The site on the tail terminator posed a problem of charge. Its largely helical surface is crowded with acidic side chains, with a few hydrophobic ones between them. Carboxylates are costly to remove from water, so a binder has to make close contact without leaving them stranded.

Target sequence: MSARHFIYGSMVEDSELLELVGELNPRIFAKKTMTSSKEIHPFIVYKLGNETLEVANEEWEASRQFFQIWVHDYHDSDTGDYETIDKVIERLRKIFYLKNSKEEGVWITNWVETSQDLNDDTLNTLFKYVRFQLIRRAQ

Starting nanobody (VHH): DVQLQASGGGSVQAGGSLRLSCVASQNNIFGLNVGWYRQVPGSQRERVALIYNDRIRYAGSVEGRFTISRDNAKNSIYLQMNNLKPEDSAVYYCRAIRGLIYWGQGTQVTVSS

Modelled complex:
């Protein structure tokens, strides 16, 4: 199993996150593709960064990899509301709080940073991102 | 490939009972998030019962009448439906989330007045 499956799987199994981003068809995407502003509820985009060697010895290797999650909400007025975005980010921080998985070889996840309030003029959204790292067995 | 096989649907008179079963084709598919959903034609699927992280939740309309359970040794989850009403008529789907989202093919429940 891959780090990508671990990240996505951890999000979709969490029923509280699904209440925020869609119970049946979670709005969690591995690429930035949006359909309509009329369906404004928060959506998530995630991406993995470079995988780098963390530690190795004669028996095993471990890698480190950052991943970043953007939380967007469509907005068509000048007055923004980051409240829903913040709820999603707080849930993500709980999901990836020192999380591990024997199946995927993930030893631990750690929070790295949460962004300031941002906006995307191309998508017409408000957003914030949260960045985590994961340490997993490479072999 | 992972498959969820739902069964146990049928026709029953109001007040009757049915027991739905959902069997996974592979071990370890029923993780922290398993549930039963139902759909009436023309409507979105709705959650009926959920086991999440050892906690059980029911839709208000079925609480006290329906019971979700799991048997990890048999790789199965169940929905016991008692005191059935015509508004319970729907296609019932099982769902499991483990790395990916898996849906069963559905089983029809029809409750006559």

Nothing was assayed: all structures and effects on binding were model predictions. Numbering is sequential along each chain and follows no antibody scheme. Every edit was made to the binder, always on the best version so far, called the working design.

## Trial 1: N33->L and G99->R

N33 in CDR1 lay against target E13 and hydrogen-bonded to its backbone; G99 in CDR3 grazed target H5, Y8 and G9. Once both edits were made, the binder was predicted to grip far more loosely than the starting design. No reliable pose emerged. Losing the hydrogen bond or crowding the loop could each have been responsible.

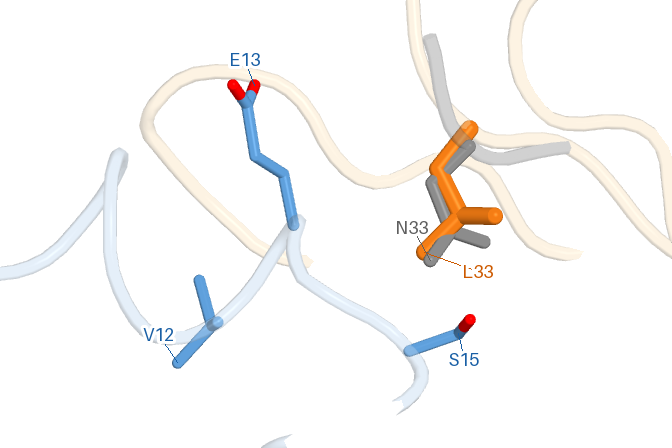
N33->L overlaid on the earlier pose near target V12, E13 and S15, with the old side chain gray, the new one orange and target residues blue. Each close-up shows one of several predicted models, with close polar atoms joined by dashes; only those that persist from model to model count as bonds in the text.

## Trial 2: L32->Y and L50->R

L32 in CDR1 rested on target E13, and L50 in CDR2 brushed target S15. The variant was expected to bind much more weakly than the working design. It could not be placed confidently, so added bulk was only a possible explanation.

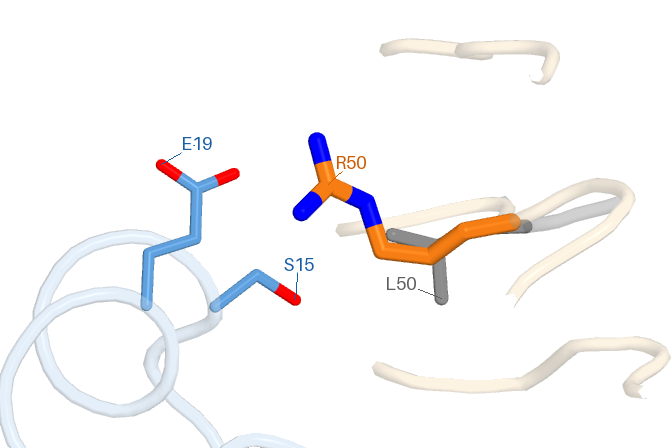
L50->R beside target S15 and E19.

## Trial 3: Y52->F and I97->L

Y52 in CDR2 covered target D14 and S15, hydrogen-bonding to D14. I97 in CDR3 sat against target V12 and E13. After these edits, the binder likely bound far more loosely, by the model's estimate. Its pose was uncertain. Both edits were conservative, but the missing hydroxyl or shifted branch point may have mattered.

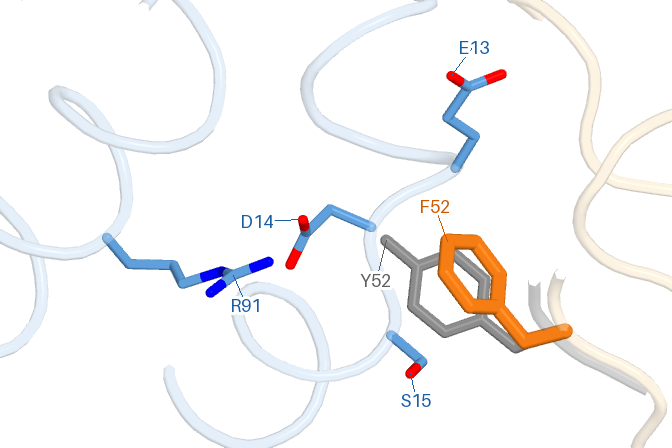
Y52->F overlaid on the earlier pose, with target E13, D14, S15 and R91.

## Trial 4: Y52->D and L100->Q

Y52 still bonded to target D14, while L100 in CDR3 skimmed target H5 and Y8. With these edits, the modelled association improved, and both entered the working design.

D52 hydrogen-bonded to target S15, and Q100 only grazed target Y8 and V12. The binder's G99 backbone gained a hydrogen bond to target E13, while N33 lost its bond and packing there. A shorter residue at 52 may have let the loops resettle, though neither edit was isolated.

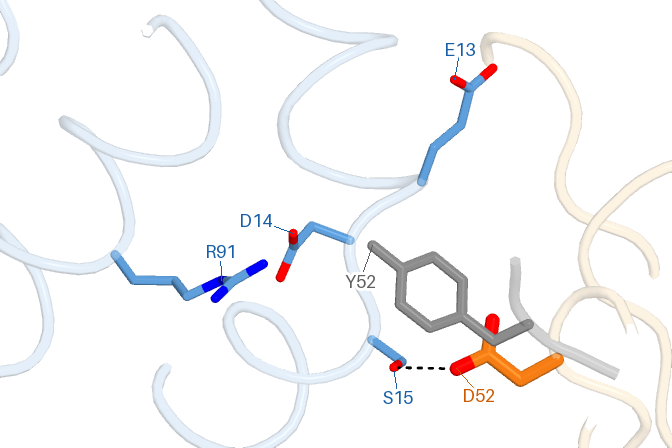
Y52->D among target E13, D14, S15 and R91.

## Trial 5: G31->S and I97->A

G31 in CDR1 had no lasting target contact; I97 pressed on target V12 and E13. Once the pair was edited, the predicted grip was tighter than the working design's, and both edits were kept. S31 remained unengaged, and A97 touched those two target residues only lightly. Relief of crowding was plausible, but an indirect contribution from serine could not be excluded.

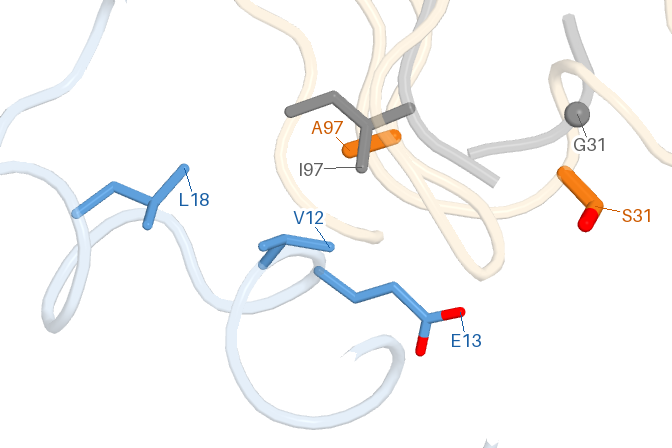
I97->A and G31->S, with target V12, E13 and L18.

## Trial 6: N28->S and N33->E

In CDR1, N28 brushed target E103, and N33 now only skimmed target E13 and S15. The variant was predicted to show weaker binding than the working design. S28 made no persistent contact, and E33 settled against target S15. Another carboxylate near this acidic stretch may have been repelled.

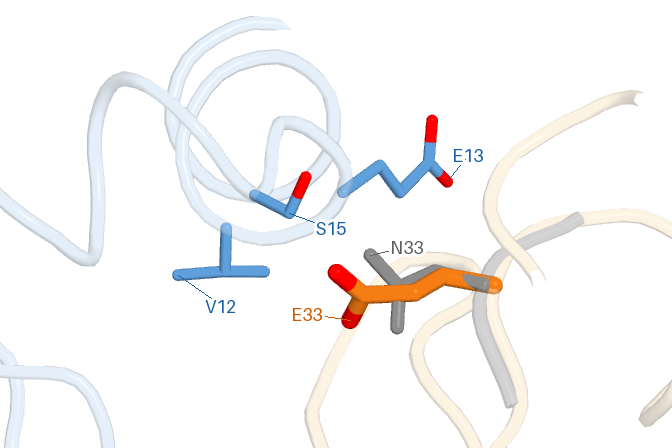
N33->E near target V12, E13 and S15.

## Trial 7: L32->P and D52->L

L32 leaned on target E13, and D52 hydrogen-bonded to target S15. After the edits, computed binding was much looser, with no dependable pose. Leucine's side chain cannot make that bond, and proline could have distorted CDR1; either might have sufficed.

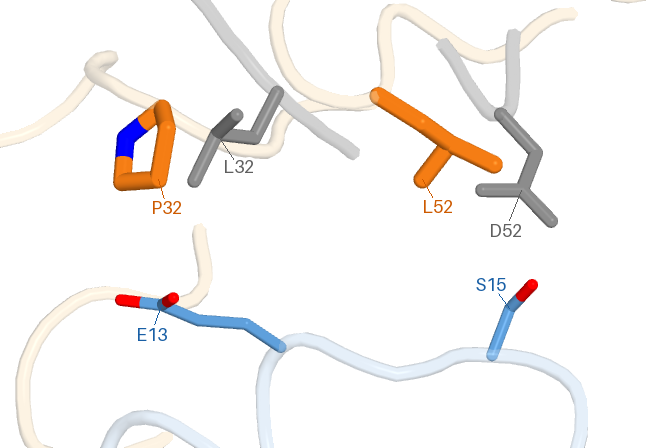
D52->L and L32->P, with target E13 and S15.

## Trial 8: L32->V and L50->P

L32 contacted target E13, whereas L50 scarcely reached target S15. With these edits, the modelled association deteriorated sharply.

V32 kept its E13 contact, and P50 had no stable partner. Binder R47 lost salt bridges to target E19 and E23, although binder R57 gained one to E23 and R98 one to E13. Proline may have disturbed the strand bearing position 50 and shifted the interface.

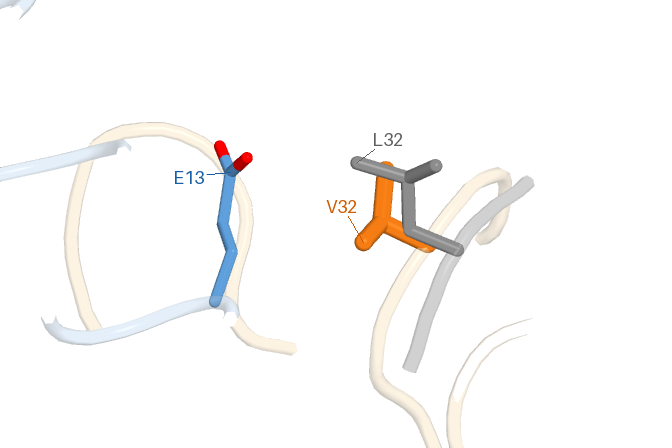
L32->V beside target E13.

## Trial 9: I101->Q

I101 in CDR3 nestled against target V12 and P26. Once it became glutamine, the binder was predicted to hold the target far more loosely than the working design did.

Q101 hydrogen-bonded to the backbone of target E23, while binder R95 switched its bond from that backbone to target V12's. Binder Y37 lost its packing against target L24. The new polar contact apparently could not repay the loss of hydrophobic packing.

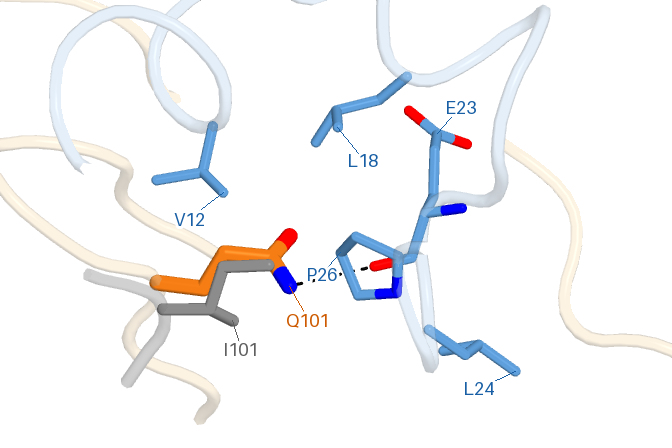
I101->Q among target V12, L18, E23, L24 and P26.

## Trial 10: L32->K

L32 lay alongside target E13. The lysine variant was expected to show stronger binding than the working design, and replaced it.

K32 preserved the packing. Binder N33 also packed against E13, binder R98 formed a salt bridge with it, and D52 added a hydrogen bond to the target's S15 backbone. Lysine probably suited this spot by combining a hydrocarbon stem with positive charge, although it formed no salt bridge itself.

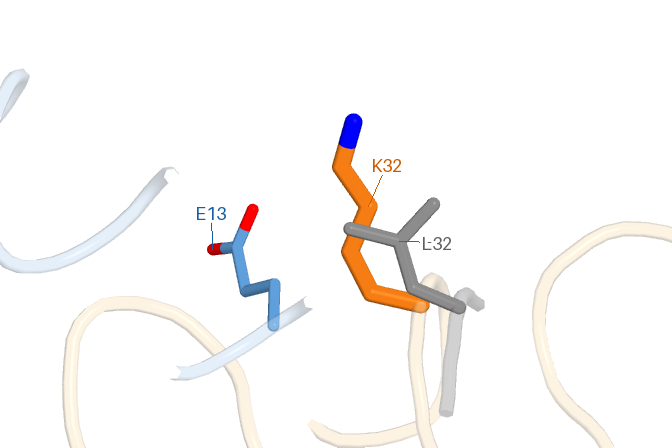
L32->K next to target E13.

## Trial 11: A97->Y

In the working design, A97 now sat snugly against target E13. After the edit, the binder was predicted to bind far more loosely. No trustworthy pose was found. The ring probably exceeded the available room, consistent with the earlier gain when isoleucine was trimmed.

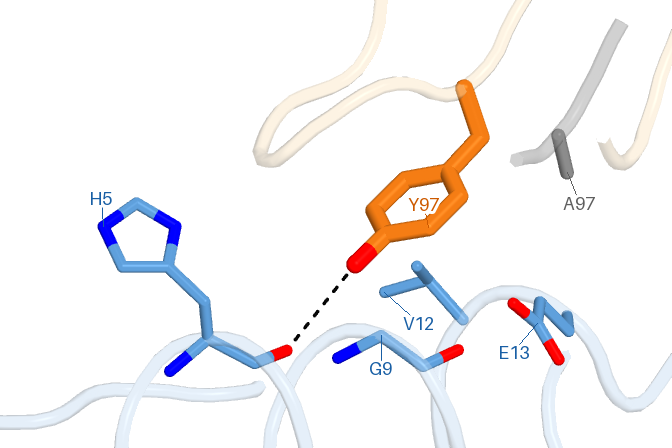
A97->Y facing target H5, G9, V12 and E13.

## Trial 12: R55->L

R55 in CDR2 formed a salt bridge with target E16. With leucine there, the modelled association seemed to hold, and the working design kept arginine. L55 had no consistent target contact. The bridge apparently contributed little, as is common when water competes for both charges.

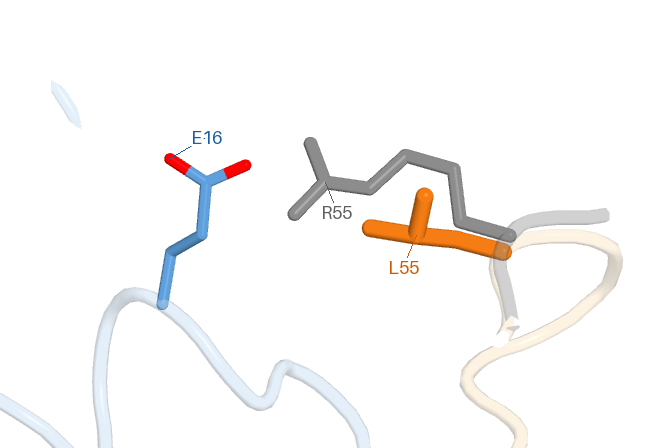
R55->L near target E16.

## Trial 13: D52->Q

D52 rested on target S15, hydrogen-bonding to its side chain and backbone. Once the edit was made, the predicted grip was about as tight as before, and D52 stayed.

Q52 retained those contacts and reached target D14, while binder N33 gained a hydrogen bond to S15. Hydrogen bonding therefore seemed more important at 52 than negative charge.

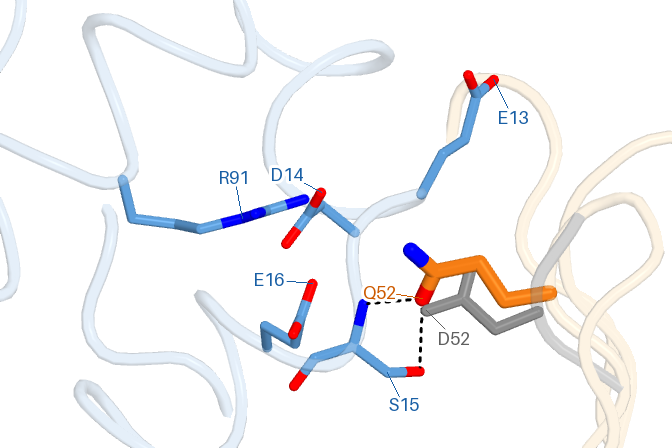
D52->Q with target E13, D14, S15, E16 and R91.

## Trial 14: R95->L and I101->G

R95 in CDR3 hydrogen-bonded to the backbone of target E23, and I101 covered target V12 and P26. The variant was predicted to show much weaker binding than the working design. Its placement was unresolved. Removing a polar anchor and a hydrophobic one together presumably left CDR3 too little to hold with.

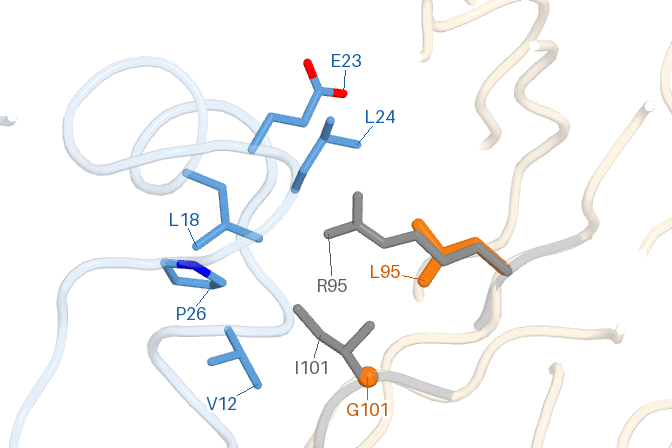
R95->L and I101->G overlaid on the earlier pose, near target V12, E23, L24 and P26.

## Trial 15: R95->N and I101->T

The same binder residues were edited, R95 bonded to target E23 and I101 lying on target V12 and P26. After these edits, computed binding was far looser.

N95 lost steady contact, and T101 merely brushed V12. Binder Y37 lost its bond and packing with target E23, and N33 its packing with target E13. The shorter side chains probably could not span the gap, though their separate costs were unknown.

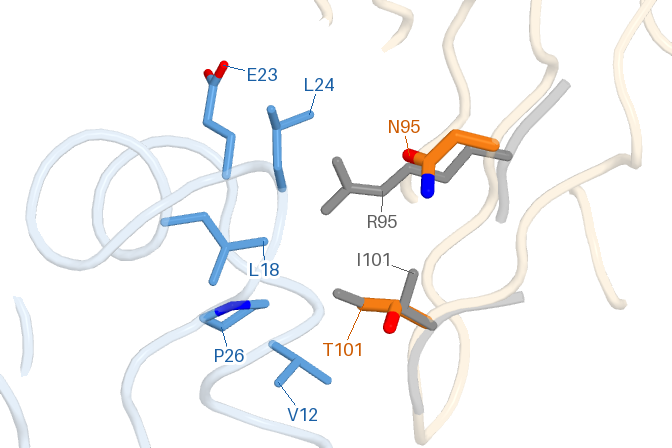
I101->T and R95->N, with target V12, E23, L24 and P26.

## Trial 16: N33->L and A97->D

N33 and A97 both lay against target E13, with N33 again bonded to its backbone. With these edits, the predicted association deteriorated severely. No convincing pose remained. Leucine could not supply the hydrogen bond, and aspartate would have put one acid beside another; both were plausible causes.

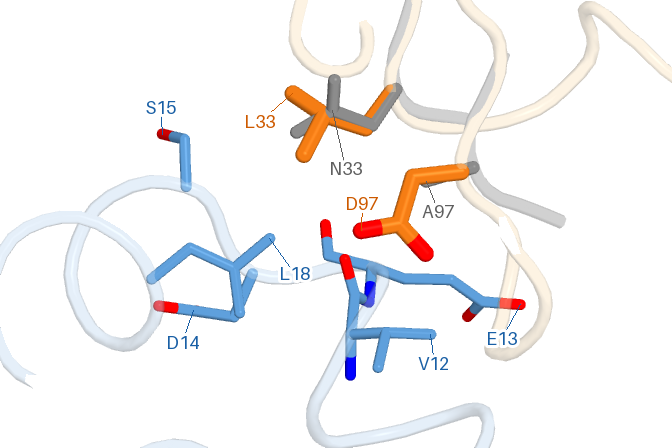
N33->L and A97->D overlaid on the earlier pose, near target V12, E13, D14 and S15.

## Trial 17: L50->F and G99->N

L50 grazed target S15, and the G99 backbone hydrogen-bonded to target E13. Once both were replaced, the binder was predicted to grip more loosely than the working design. Yet F50 packed against S15 and N99 kept the backbone bond, so the contacts did not explain the loss.

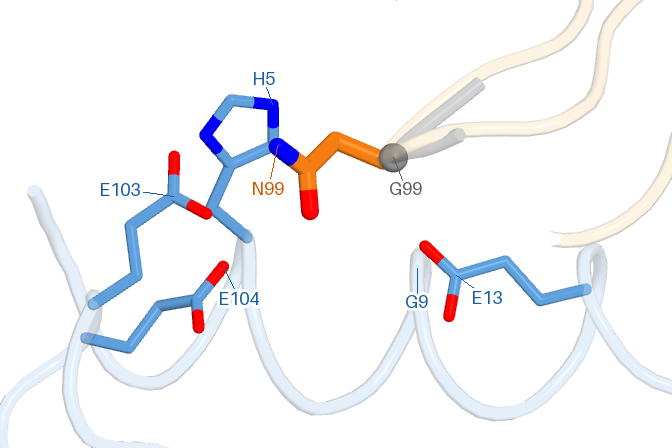
G99->N amid target H5, G9, E13, E103 and E104.

## Trial 18: N33->S and A97->V

N33 bonded to the backbone of target E13, and both it and A97 packed against that residue. The variant was expected to bind more weakly than the working design.

S33 only skimmed E13, while V97 contacted target V12 and E13. The salt bridge to E13 passed from binder R98 to K32. The lost hydrogen bond or renewed crowding at 97 may have outweighed the added packing.

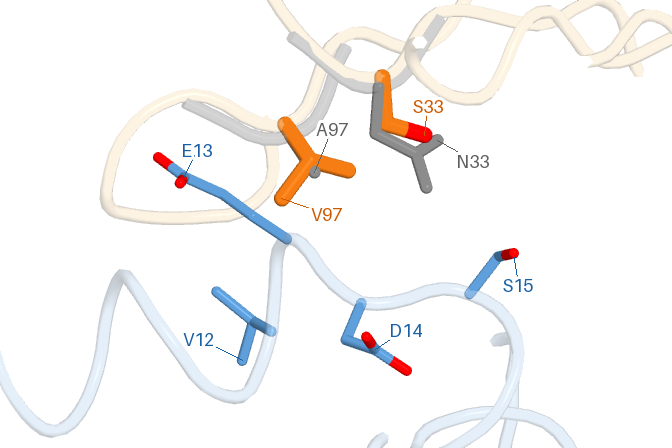
A97->V and N33->S, with target V12, E13, D14 and S15.

## The resulting design

The best design came from trial 10 and carried G31->S, L32->K, Y52->D, I97->A and L100->Q. It was predicted to bind far better than the start, with a confidently modelled interface.

Final sequence: DVQLQASGGGSVQAGGSLRLSCVASQNNIFSKNVGWYRQVPGSQRERVALIDNDRIRYAGSVEGRFTISRDNAKNSIYLQMNNLKPEDSAVYYCRAARGQIYWGQGTQVTVSS

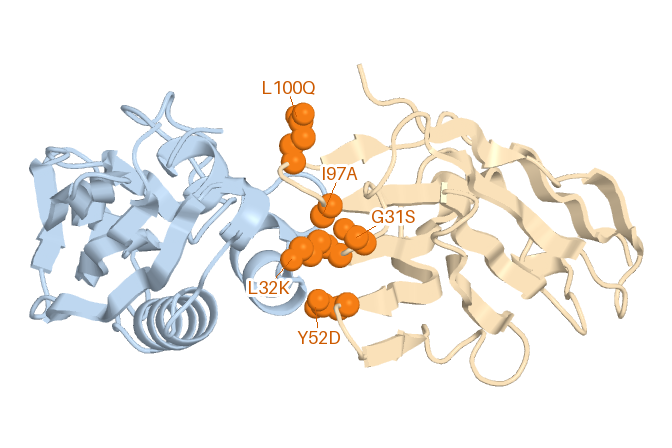
The whole final complex, with the target pale blue, the binder pale orange and side chains differing from the start as orange spheres.

## What this target wants

The predictions favored positive charge and hydrogen bonds around the target's acids. Target E13 was a hub, met by binder K32, N33, A97, R98 and the G99 backbone. Lysine at 32 was the only gain traced to a single edit. Position 97 appeared to need a small, uncharged side chain, and 52 a polar one able to bond to target S15. Every variant replacing N33 or R95 fared worse, though always with a second edit.

Hydrophobic I101 was favored against target V12 and P26. Binder Y37, R45 and W103 covered target L24, while R47 bridged to target E19 and E23, R57 to E19, and R98 to E13 and E103; none of these was tested by an edit. The bridge from binder R55 seemed dispensable.

The predictions argued against a large ring at 97 or a polar replacement at 101 and, less certainly, against acids at 33 or 97 and prolines at 32 or 50.